# Mutations in a helical minibinder directed at leucine-responsive regulatory protein

A phenylalanine on a target helix, touched by binder lysine, tyrosine and histidine side chains, was the most distinctive residue of the site. The target was leucine-responsive regulatory protein from Pseudomonadota, and the 77-residue binder lay against it with two helices. All structures and outcomes described here were computed predictions, and none was tested experimentally.

Target sequence: MMKLDAWDKKILTLLQRNNRLSQREIADRISLSPSAVNRRIAALEDAGVIKGSVSLVDASKVGRPITIMVQVTIENERLDLLEEDKQRFVNCPQVQQVYYVTGDFDFLLVINVRDMAEYDALTRELFFASGNIKSFRTIVSMQNAKQEMTVIIE

Starting binder sequence: SEEERRLARREGQLIDIIARAKKEVAYLEKKQREVAGTGNEAKKKIIKVELGIARKYLAHNQEELKEVRKKLKRVRQ

Computed backbone of the complex, before any changes:
């Protein structure tokens, strides 16, 4: 595991807030040379600390305003059947997040859809056709009070 | 036979799935009654769709159980 120093943490904090900052802008803010900032960013990328860079899109402004969480219980946790279910969920474009979880169900899905009719149709593809789904429970978000991709860096 | 044992295991699974699906329908029916006394029209609409999905899932598995039982009769003849 790569050890992060105070400068690495400052770089990560800045980049999580605005990935369009140039190496010069970062350097000015944290009192390093632009070349030192560049080397540190490359090392963070090489180590996998920075996994990639993407734009964050507001789903409601691109026609998918409904966020749904689904609690899924599977019948058989055999590794091959588990992997089949997981891949079906992962490969579904409307499914934004898939978690294999502890607790009294097995997967938590986060889904973005246009409307409940799309979700209705989607449940048939995701849950009805599989012989390994024991049950699922739909939880519709009434308000996305906080929905962030960033992590605290201390 | 192998086929008979496979179908019998599936029958047992479907009986359990149906029991769980019935509980989910009952749960959502209770939620629907609770929201009926409120003015929250958005929540009423969502619960109606959720209940529809739960009923369809129950019906789907009941049909699957019927098919498994038909196959068991043929194999056991």
């Amino acid at each position: 595991m790569m050890k992060l120093d105070a400068w690495d943490k400052k770089i990560l904090t800045l980049l999580q807030r605005n990935n369009r900052l140039s190496q010069r802008e970062i350097a000015d803010r944290i009192s390093l040379s632009p070349s030192a900032v560049n080397r540190r960013i490359a090392a963070l990328e090489d180590a996998g600390v920075i996994k990639g860079s993407v734009s964050l899109v507001d789903a409601s402004k691109v026609g998918r305003p409904i966020t749904i969480m689904v609690q899924v219980t599977i019948e058989n946790e055999r590794l091959d059947l588990l992997e089949e279910d997981k891949q079906r969920f992962v490969n579904c474009p409307q499914v934004q997040q898939v978690y294999y979880v502890t607790g009294d169900f097995d997967f938590l899905l986060v889904i973005n859809v246009r409307d409940m009719a799309e979700y209705d149709a989607l449940t048939r593809e995701l849950f009805f056709a599989s012989g390994n789904i024991k049950s699922f429970r739909t939880i519709v978000s009434m308000q996305n009070a906080k929905q962030e991709m960033t992590v605290i860096i201390e | 036979s192998e086929e008979e044992r496979r179908l019998a295991r599936r029958e047992g699974q479907l009986i359990d799935i149906i029991a769980r699906a019935k509980k989910e329908v009952a749960y959502l029916e209770k939620k629907q009654r609770e929201v009926a006394g409120t003015g929250n029209e958005a929540k009423k609409k969502i619960i109606k769709v959720e209940l529809g999905i739960a009923r369809k899932y129950l019906a789907h598995n009941q049909e699957e159980l019927k098919e498994v039982r038909k196959k068991l009769k043929r194999v056991r003849q």

Each design was made by mutating the best binder so far, called the parent, and was compared with it.

## p.Gln13Tyr and p.Tyr27Asp

On binder helix 1, Gln13 rested against target Glu75, and Tyr27 against target Arg137. With p.Gln13Tyr and p.Tyr27Asp together, predicted affinity declined steeply from the parent. The variant could not be placed reliably on the target, and this design alone did not separate the two mutations.

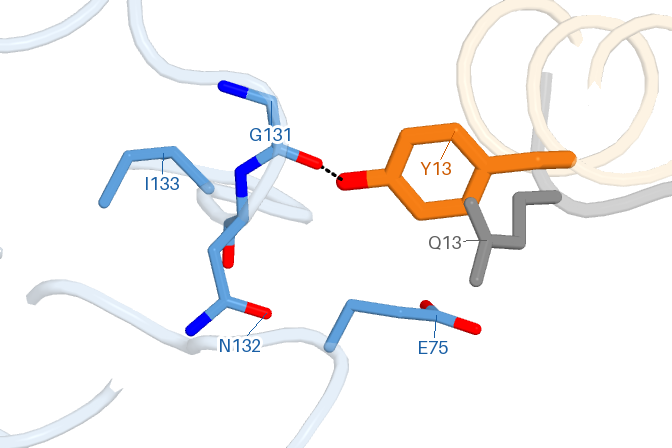
The p.Gln13Tyr site near target Glu75 and Ile133, with the old side chain gray, the new one orange and target residues blue. These views use one predicted model apiece and draw its polar contacts as dashes; the discussion ignores those that don't recur across predictions.

## p.Ile17Ala and p.Ile53Arg

Binder Ile17 touched target Lys134, while Ile53, on helix 2, sat among target Tyr119, Asp120, Thr123 and Phe136. There was reason to expect that p.Ile17Ala with p.Ile53Arg made binding much weaker. No dependable complex emerged. Lost packing at position 17 or a long, charged side chain crowded into position 53 could each have been responsible.

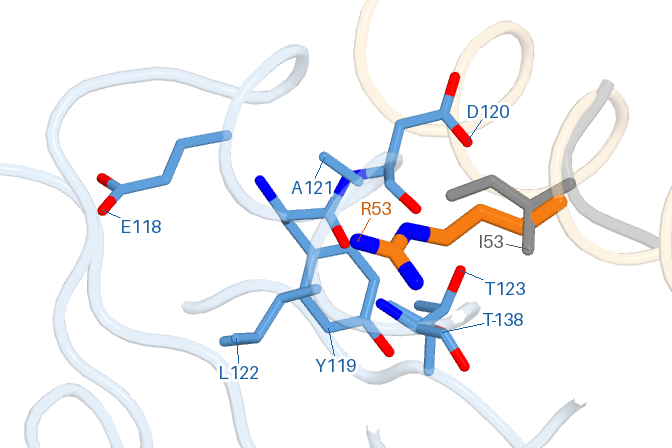
The p.Ile53Arg site, with the variant overlaid on the parent's pose, near target Tyr119, Asp120 and Thr123.

## p.Tyr27Asp

Made alone, p.Tyr27Asp removed the binder ring that lay against target Arg137. Modelled engagement of the target waned, and the binding geometry became uncertain. A short carboxylate apparently could not replace a broad aromatic face, despite carrying the charge opposite to arginine. The loss was smaller than in the double mutant, suggesting that p.Gln13Tyr had added to the damage there.

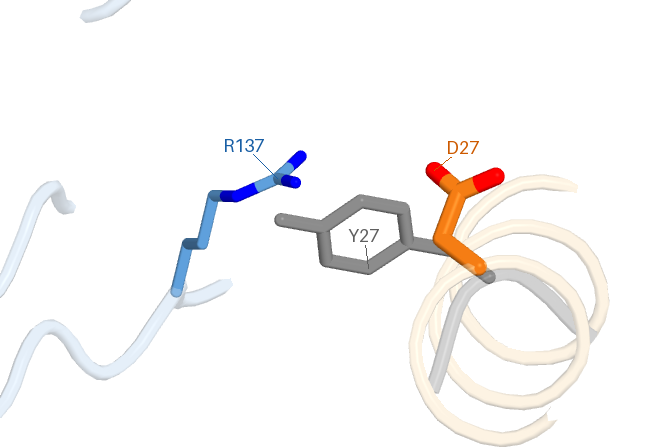
The p.Tyr27Asp site beside target Arg137.

## p.Gln13Glu

The mutation p.Gln13Glu converted the binder amide touching target loop residue Glu75 into an acid. Predicted affinity showed no real departure from the parent, which was retained. Glu13 kept the contact while bringing a like charge close to Glu75. Its similar shape may have mattered more than its charge.

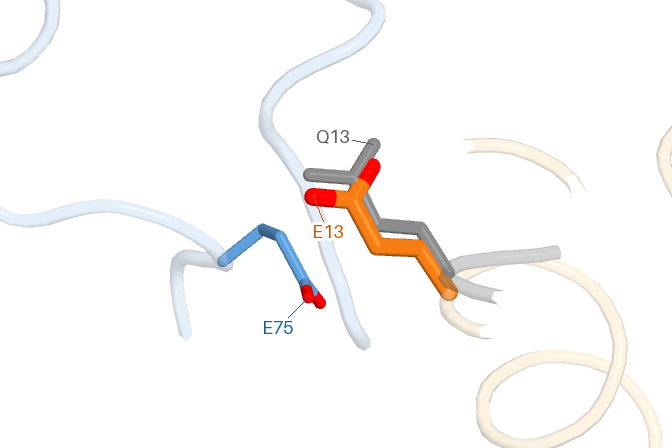
The p.Gln13Glu site beside target Glu75.

## p.Glu24Phe

Glu24, on binder helix 1, formed a salt bridge with Arg137 on a target strand. The mutation p.Glu24Phe was expected to weaken binding greatly. No trustworthy arrangement of the chains was found, plausibly because phenylalanine could not supply the charge pairing.

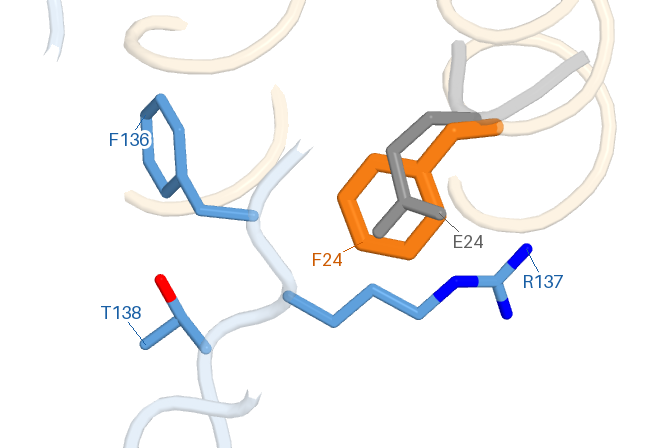
The p.Glu24Phe site with target Phe136, Arg137 and Thr138.

## p.His60Ile

His60, on binder helix 2, leaned on target Phe128 and hydrogen-bonded to its backbone. Computed engagement by the p.His60Ile variant diminished, and its position on the target was unresolved. An isoleucine side chain cannot form hydrogen bonds, which may have been part of the cost.

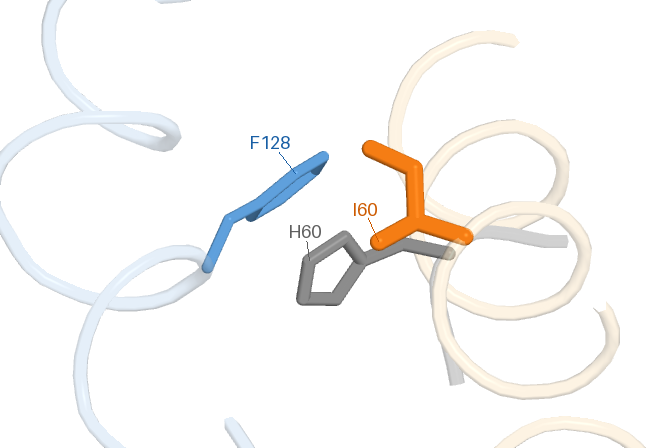
The p.His60Ile site beside target Phe128.

## p.Ile53Thr

The mutation p.Ile53Thr put a smaller, more polar residue where binder Ile53 met target Tyr119, Asp120, Thr123 and Phe136. Predicted affinity fell far below that of the parent, with no well-defined complex. Threonine retains the branching of isoleucine, so this patch probably required nonpolar bulk.

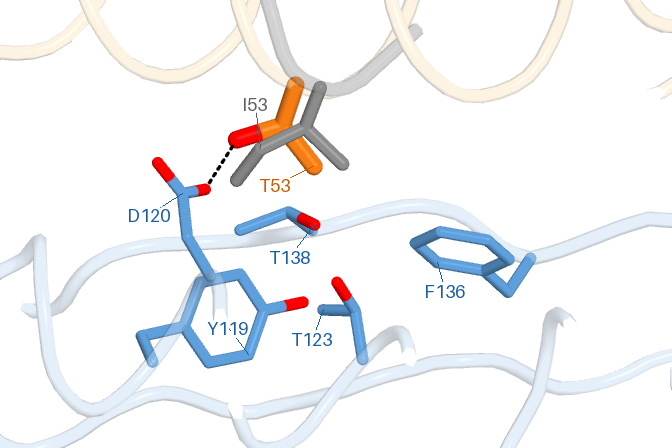
The p.Ile53Thr site among target Tyr119, Asp120, Thr123 and Phe136.

## p.Glu24Leu

In p.Glu24Leu, an aliphatic side chain replaced the binder acid paired with target Arg137. There was reason to expect much weaker binding, and the variant had no reliable placement. Since leucine and phenylalanine fared alike, the missing salt bridge was a likelier cause than the size of either replacement.

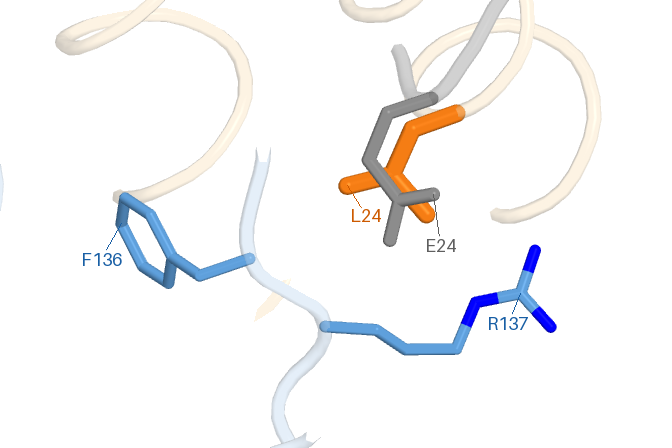
The p.Glu24Leu site with target Phe136 and Arg137.

## p.Ile17Phe

The mutation p.Ile17Phe enlarged the binder side chain lying against target Lys134. Modelled engagement intensified, and this design became the parent. Phe17 kept the Lys134 contact and also reached target Ile133, while binder Arg10 gained packing against target Gly131. The ring probably filled space beside the target loop that isoleucine had left open.

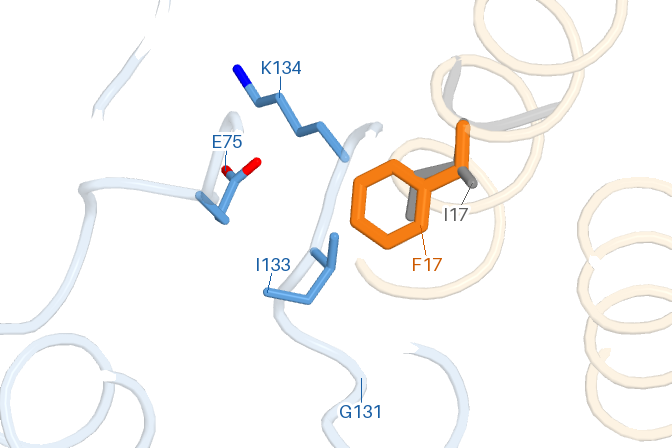
The p.Ile17Phe site with target Glu75, Gly131, Ile133 and Lys134.

## p.Ile46Asn and p.His60Leu

On binder helix 2, Ile46 covered target Val140 and Met142, and His60 made its packing contact and hydrogen bond with target Phe128. Combining p.Ile46Asn and p.His60Leu gave a large decline in predicted affinity and no credible bound structure. A polar amide on a hydrophobic patch and the loss of a hydrogen bond were both plausible causes, but neither was isolated.

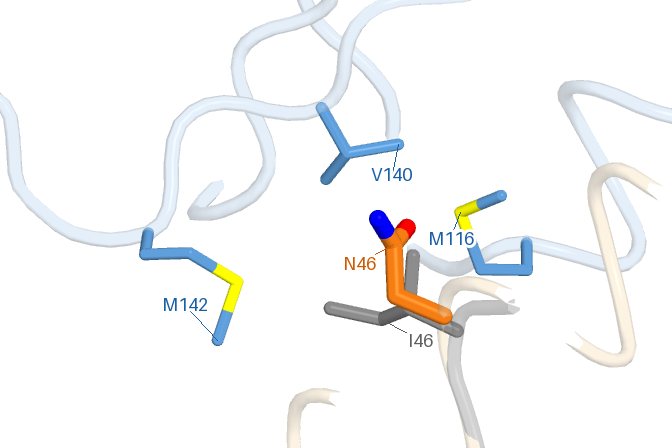
The p.Ile46Asn site, with the variant overlaid on the parent's pose, near target Met116, Val140 and Met142.

## p.His60Asp

The mutation p.His60Asp substituted an acid for the binder histidine on target Phe128. Binding was expected to be far weaker, and the contacts could not be assigned with confidence. Aspartate lacks both the ring and a side-chain hydrogen-bond donor, and its charge may have been poorly suited to nearby backbone carbonyls.

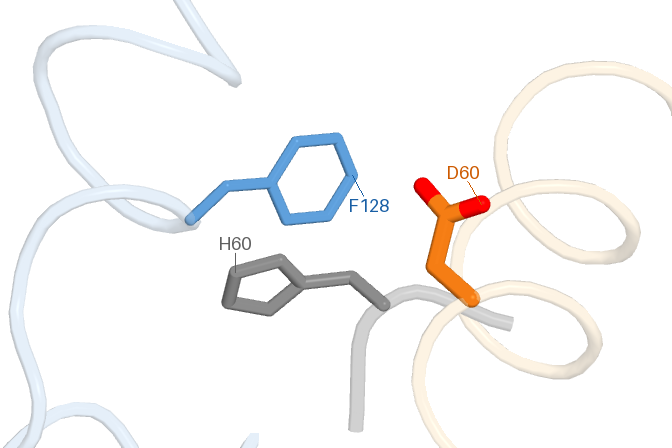
The p.His60Asp site beside target Phe128.

## p.Val49Ala and p.Tyr57Phe

On binder helix 2, Val49 touched target Met116, while Tyr57 lay against target Phe128 and Phe136 and hydrogen-bonded to the backbone of target Ile133. With p.Val49Ala and p.Tyr57Phe, computed engagement increased, and both mutations were carried forward.

Ala49 still reached Met116, and Phe57 kept the aromatic contacts without the hydrogen bond. The hydroxyl therefore seemed dispensable in this pairing. The contacts did not explain the gain, and neither mutation could be credited alone.

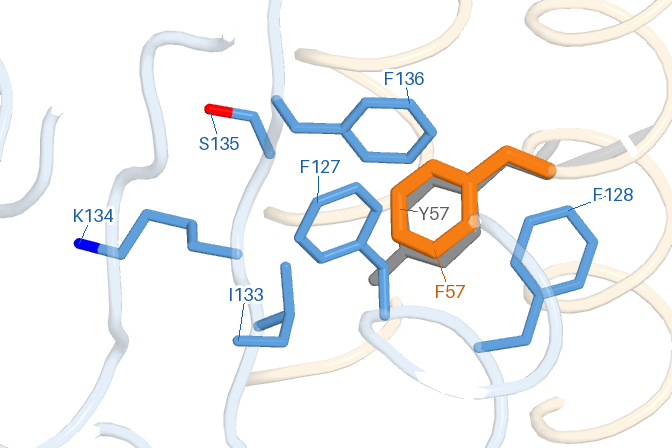
The p.Tyr57Phe site with target Phe128, Ile133 and Phe136.

## p.Glu50Ser

In the new parent, Glu50 on binder helix 2 contacted target Thr138 and Val140. Predicted affinity with p.Glu50Ser was essentially level with the parent, and the mutation was not adopted. Ser50 only grazed those residues and target Met116, suggesting that glutamate had contributed little net benefit.

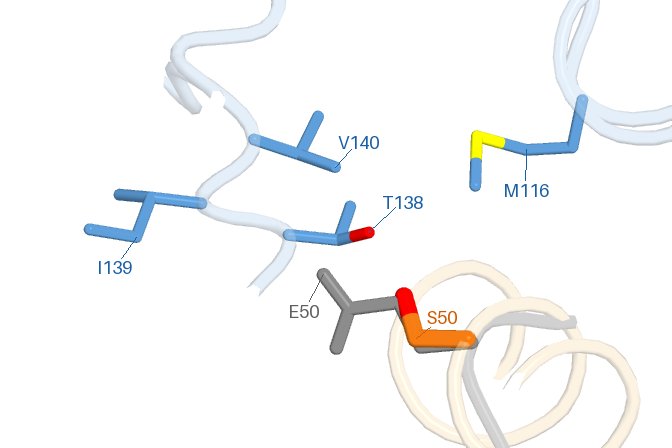
The p.Glu50Ser site with target Met116, Thr138 and Val140.

## p.His60Lys

The mutation p.His60Lys replaced the binder ring on target Phe128 with a flexible, positively charged chain. There was reason to expect weaker binding. Lys60 nevertheless kept both the packing and the backbone hydrogen bond, so the contacts did not account for the decline. The compact, more rigid histidine may have made them at lower cost.

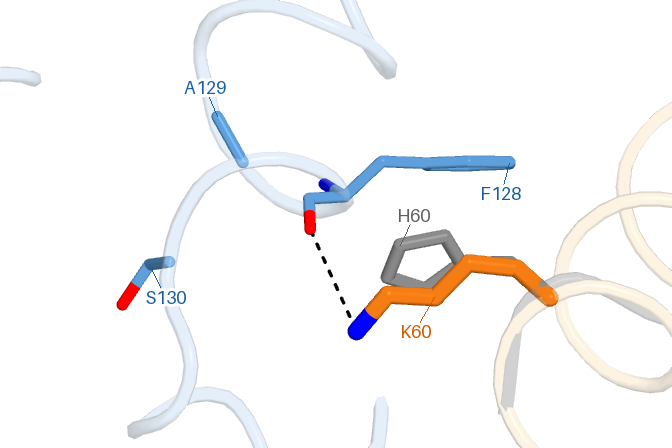
The p.His60Lys site with target Phe128, Ala129 and Ser130.

## p.Arg10Gln

Arg10, on binder helix 1, lay against target Gly131 and hydrogen-bonded to its backbone. Modelled engagement by the p.Arg10Gln variant waned. Gln10 made no persistent target contact, and binder Phe17 lost touch with target Ile133. The reach of arginine may have helped hold this part of the helix against the loop.

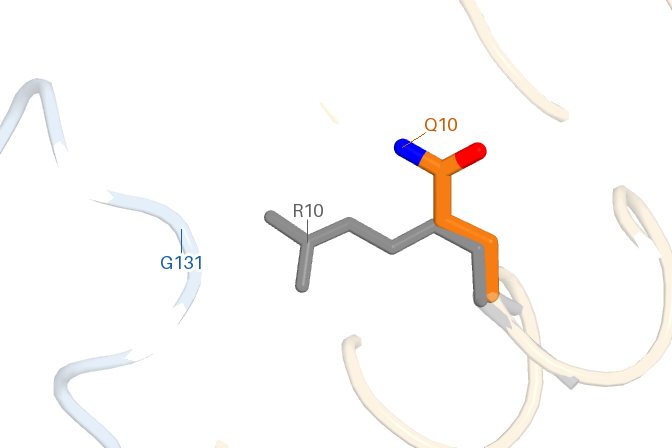
The p.Arg10Gln site beside target Gly131.

## p.Glu50Tyr

The mutation p.Glu50Tyr introduced a large ring where binder Glu50 met target Thr138 and Val140. Predicted affinity dropped sharply from the parent. Tyr50 touched target Arg137 and Thr138 and hydrogen-bonded to the Thr138 backbone, but no longer met Val140. The ring may have been too bulky for the original space, and the new bond evidently did not compensate.

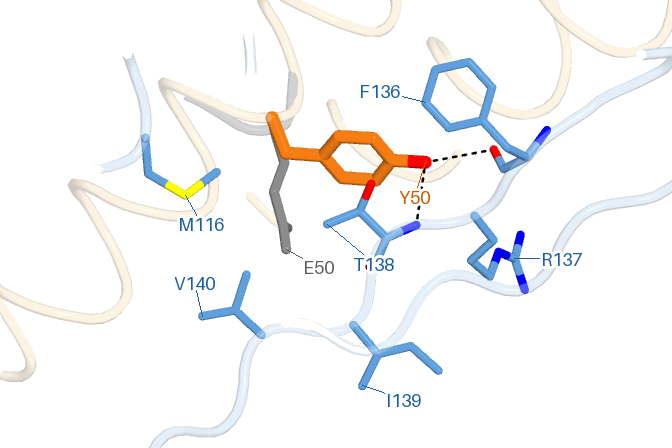
The p.Glu50Tyr site with target Arg137, Thr138 and Val140.

## p.Glu50Met and p.Phe57Leu

This design combined p.Glu50Met, facing target Thr138 and Val140, with p.Phe57Leu, at the binder ring touching target Phe128 and Phe136. The pair was expected to make binding much weaker, and no convincing complex was obtained. Lost aromatic packing was a plausible cause, although a contribution from methionine could not be excluded.

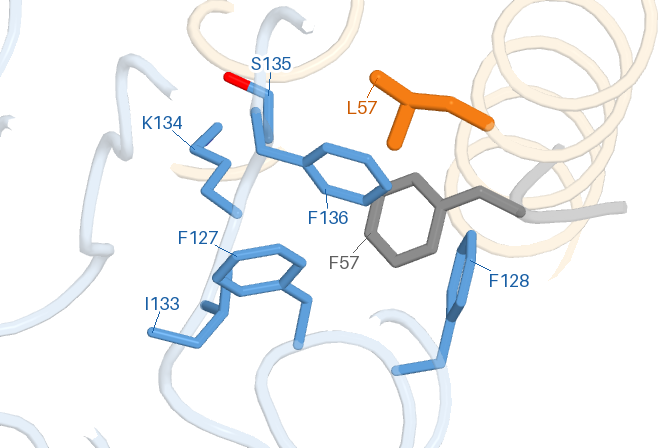
The p.Phe57Leu site with target Phe127, Phe128 and Phe136.

## p.Glu50Leu

The mutation p.Glu50Leu exchanged the binder acid on target Thr138 and Val140 for a branched hydrocarbon. Computed engagement intensified, and the mutation was kept. Leu50 preserved those contacts and added target Met116. This largely nonpolar patch appeared to suit a medium-sized hydrophobic residue, with serine too small to gain anything and tyrosine too large.

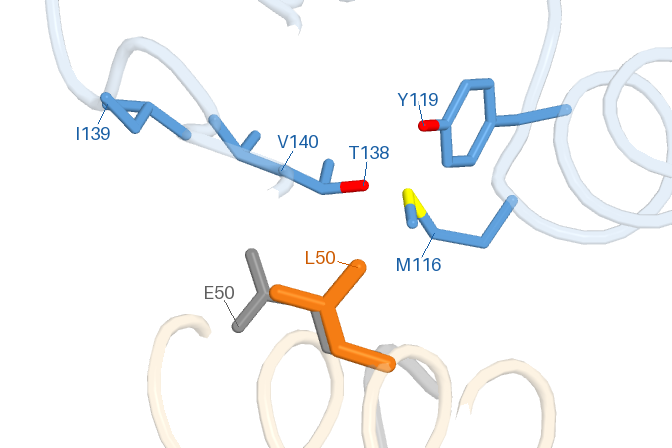
The p.Glu50Leu site with target Met116, Thr138 and Val140.

## The resulting binder and the preferences of the site

The best design carried p.Ile17Phe, p.Val49Ala, p.Glu50Leu and p.Tyr57Phe. It was predicted to bind far better than the starting binder, and its interface was modelled with confidence.

Final binder sequence: SEEERRLARREGQLIDFIARAKKEVAYLEKKQREVAGTGNEAKKKIIKALLGIARKFLAHNQEELKEVRKKLKRVRQ

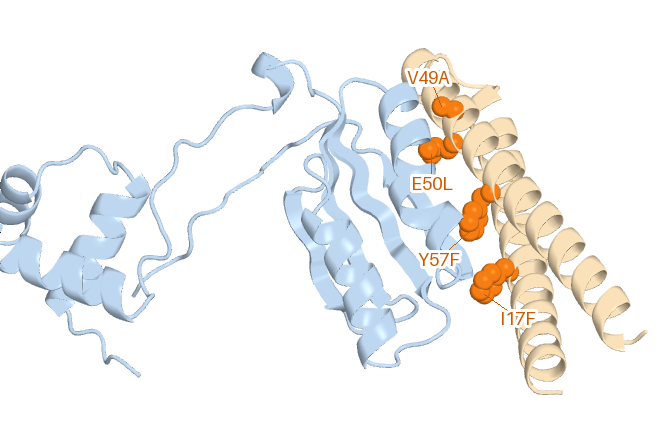
The whole final complex, with the target pale blue, the binder pale orange and side chains that differ from the start as orange spheres.

On binder helix 2, the predictions favored a hydrophobic stripe: Leu50 against target Met116, Thr138 and Val140, and Ile53 against target Tyr119 and Phe136. Binder Ile46 on target Val140 and Met142, a small Ala49, and Phe57 on target Phe128 and Phe136 completed it, although these positions were only varied in paired mutations. At binder position 60, histidine was preferred to isoleucine, aspartate and lysine as the partner for target Phe128.

On binder helix 1, the predictions favored a long hydrogen-bond donor, Arg10, at the backbone of target Gly131, and an aromatic Phe17 beside target Ile133 and Lys134. Target Arg137 was best served by an acid at binder position 24 and a ring at position 27, while position 13 accepted glutamine or glutamate. The changes to avoid, by these predictions, were a nonpolar residue at binder position 24, a shorter side chain at 10, a short acid at 27 or 60, a bulky ring at 50 and a small polar residue at 53.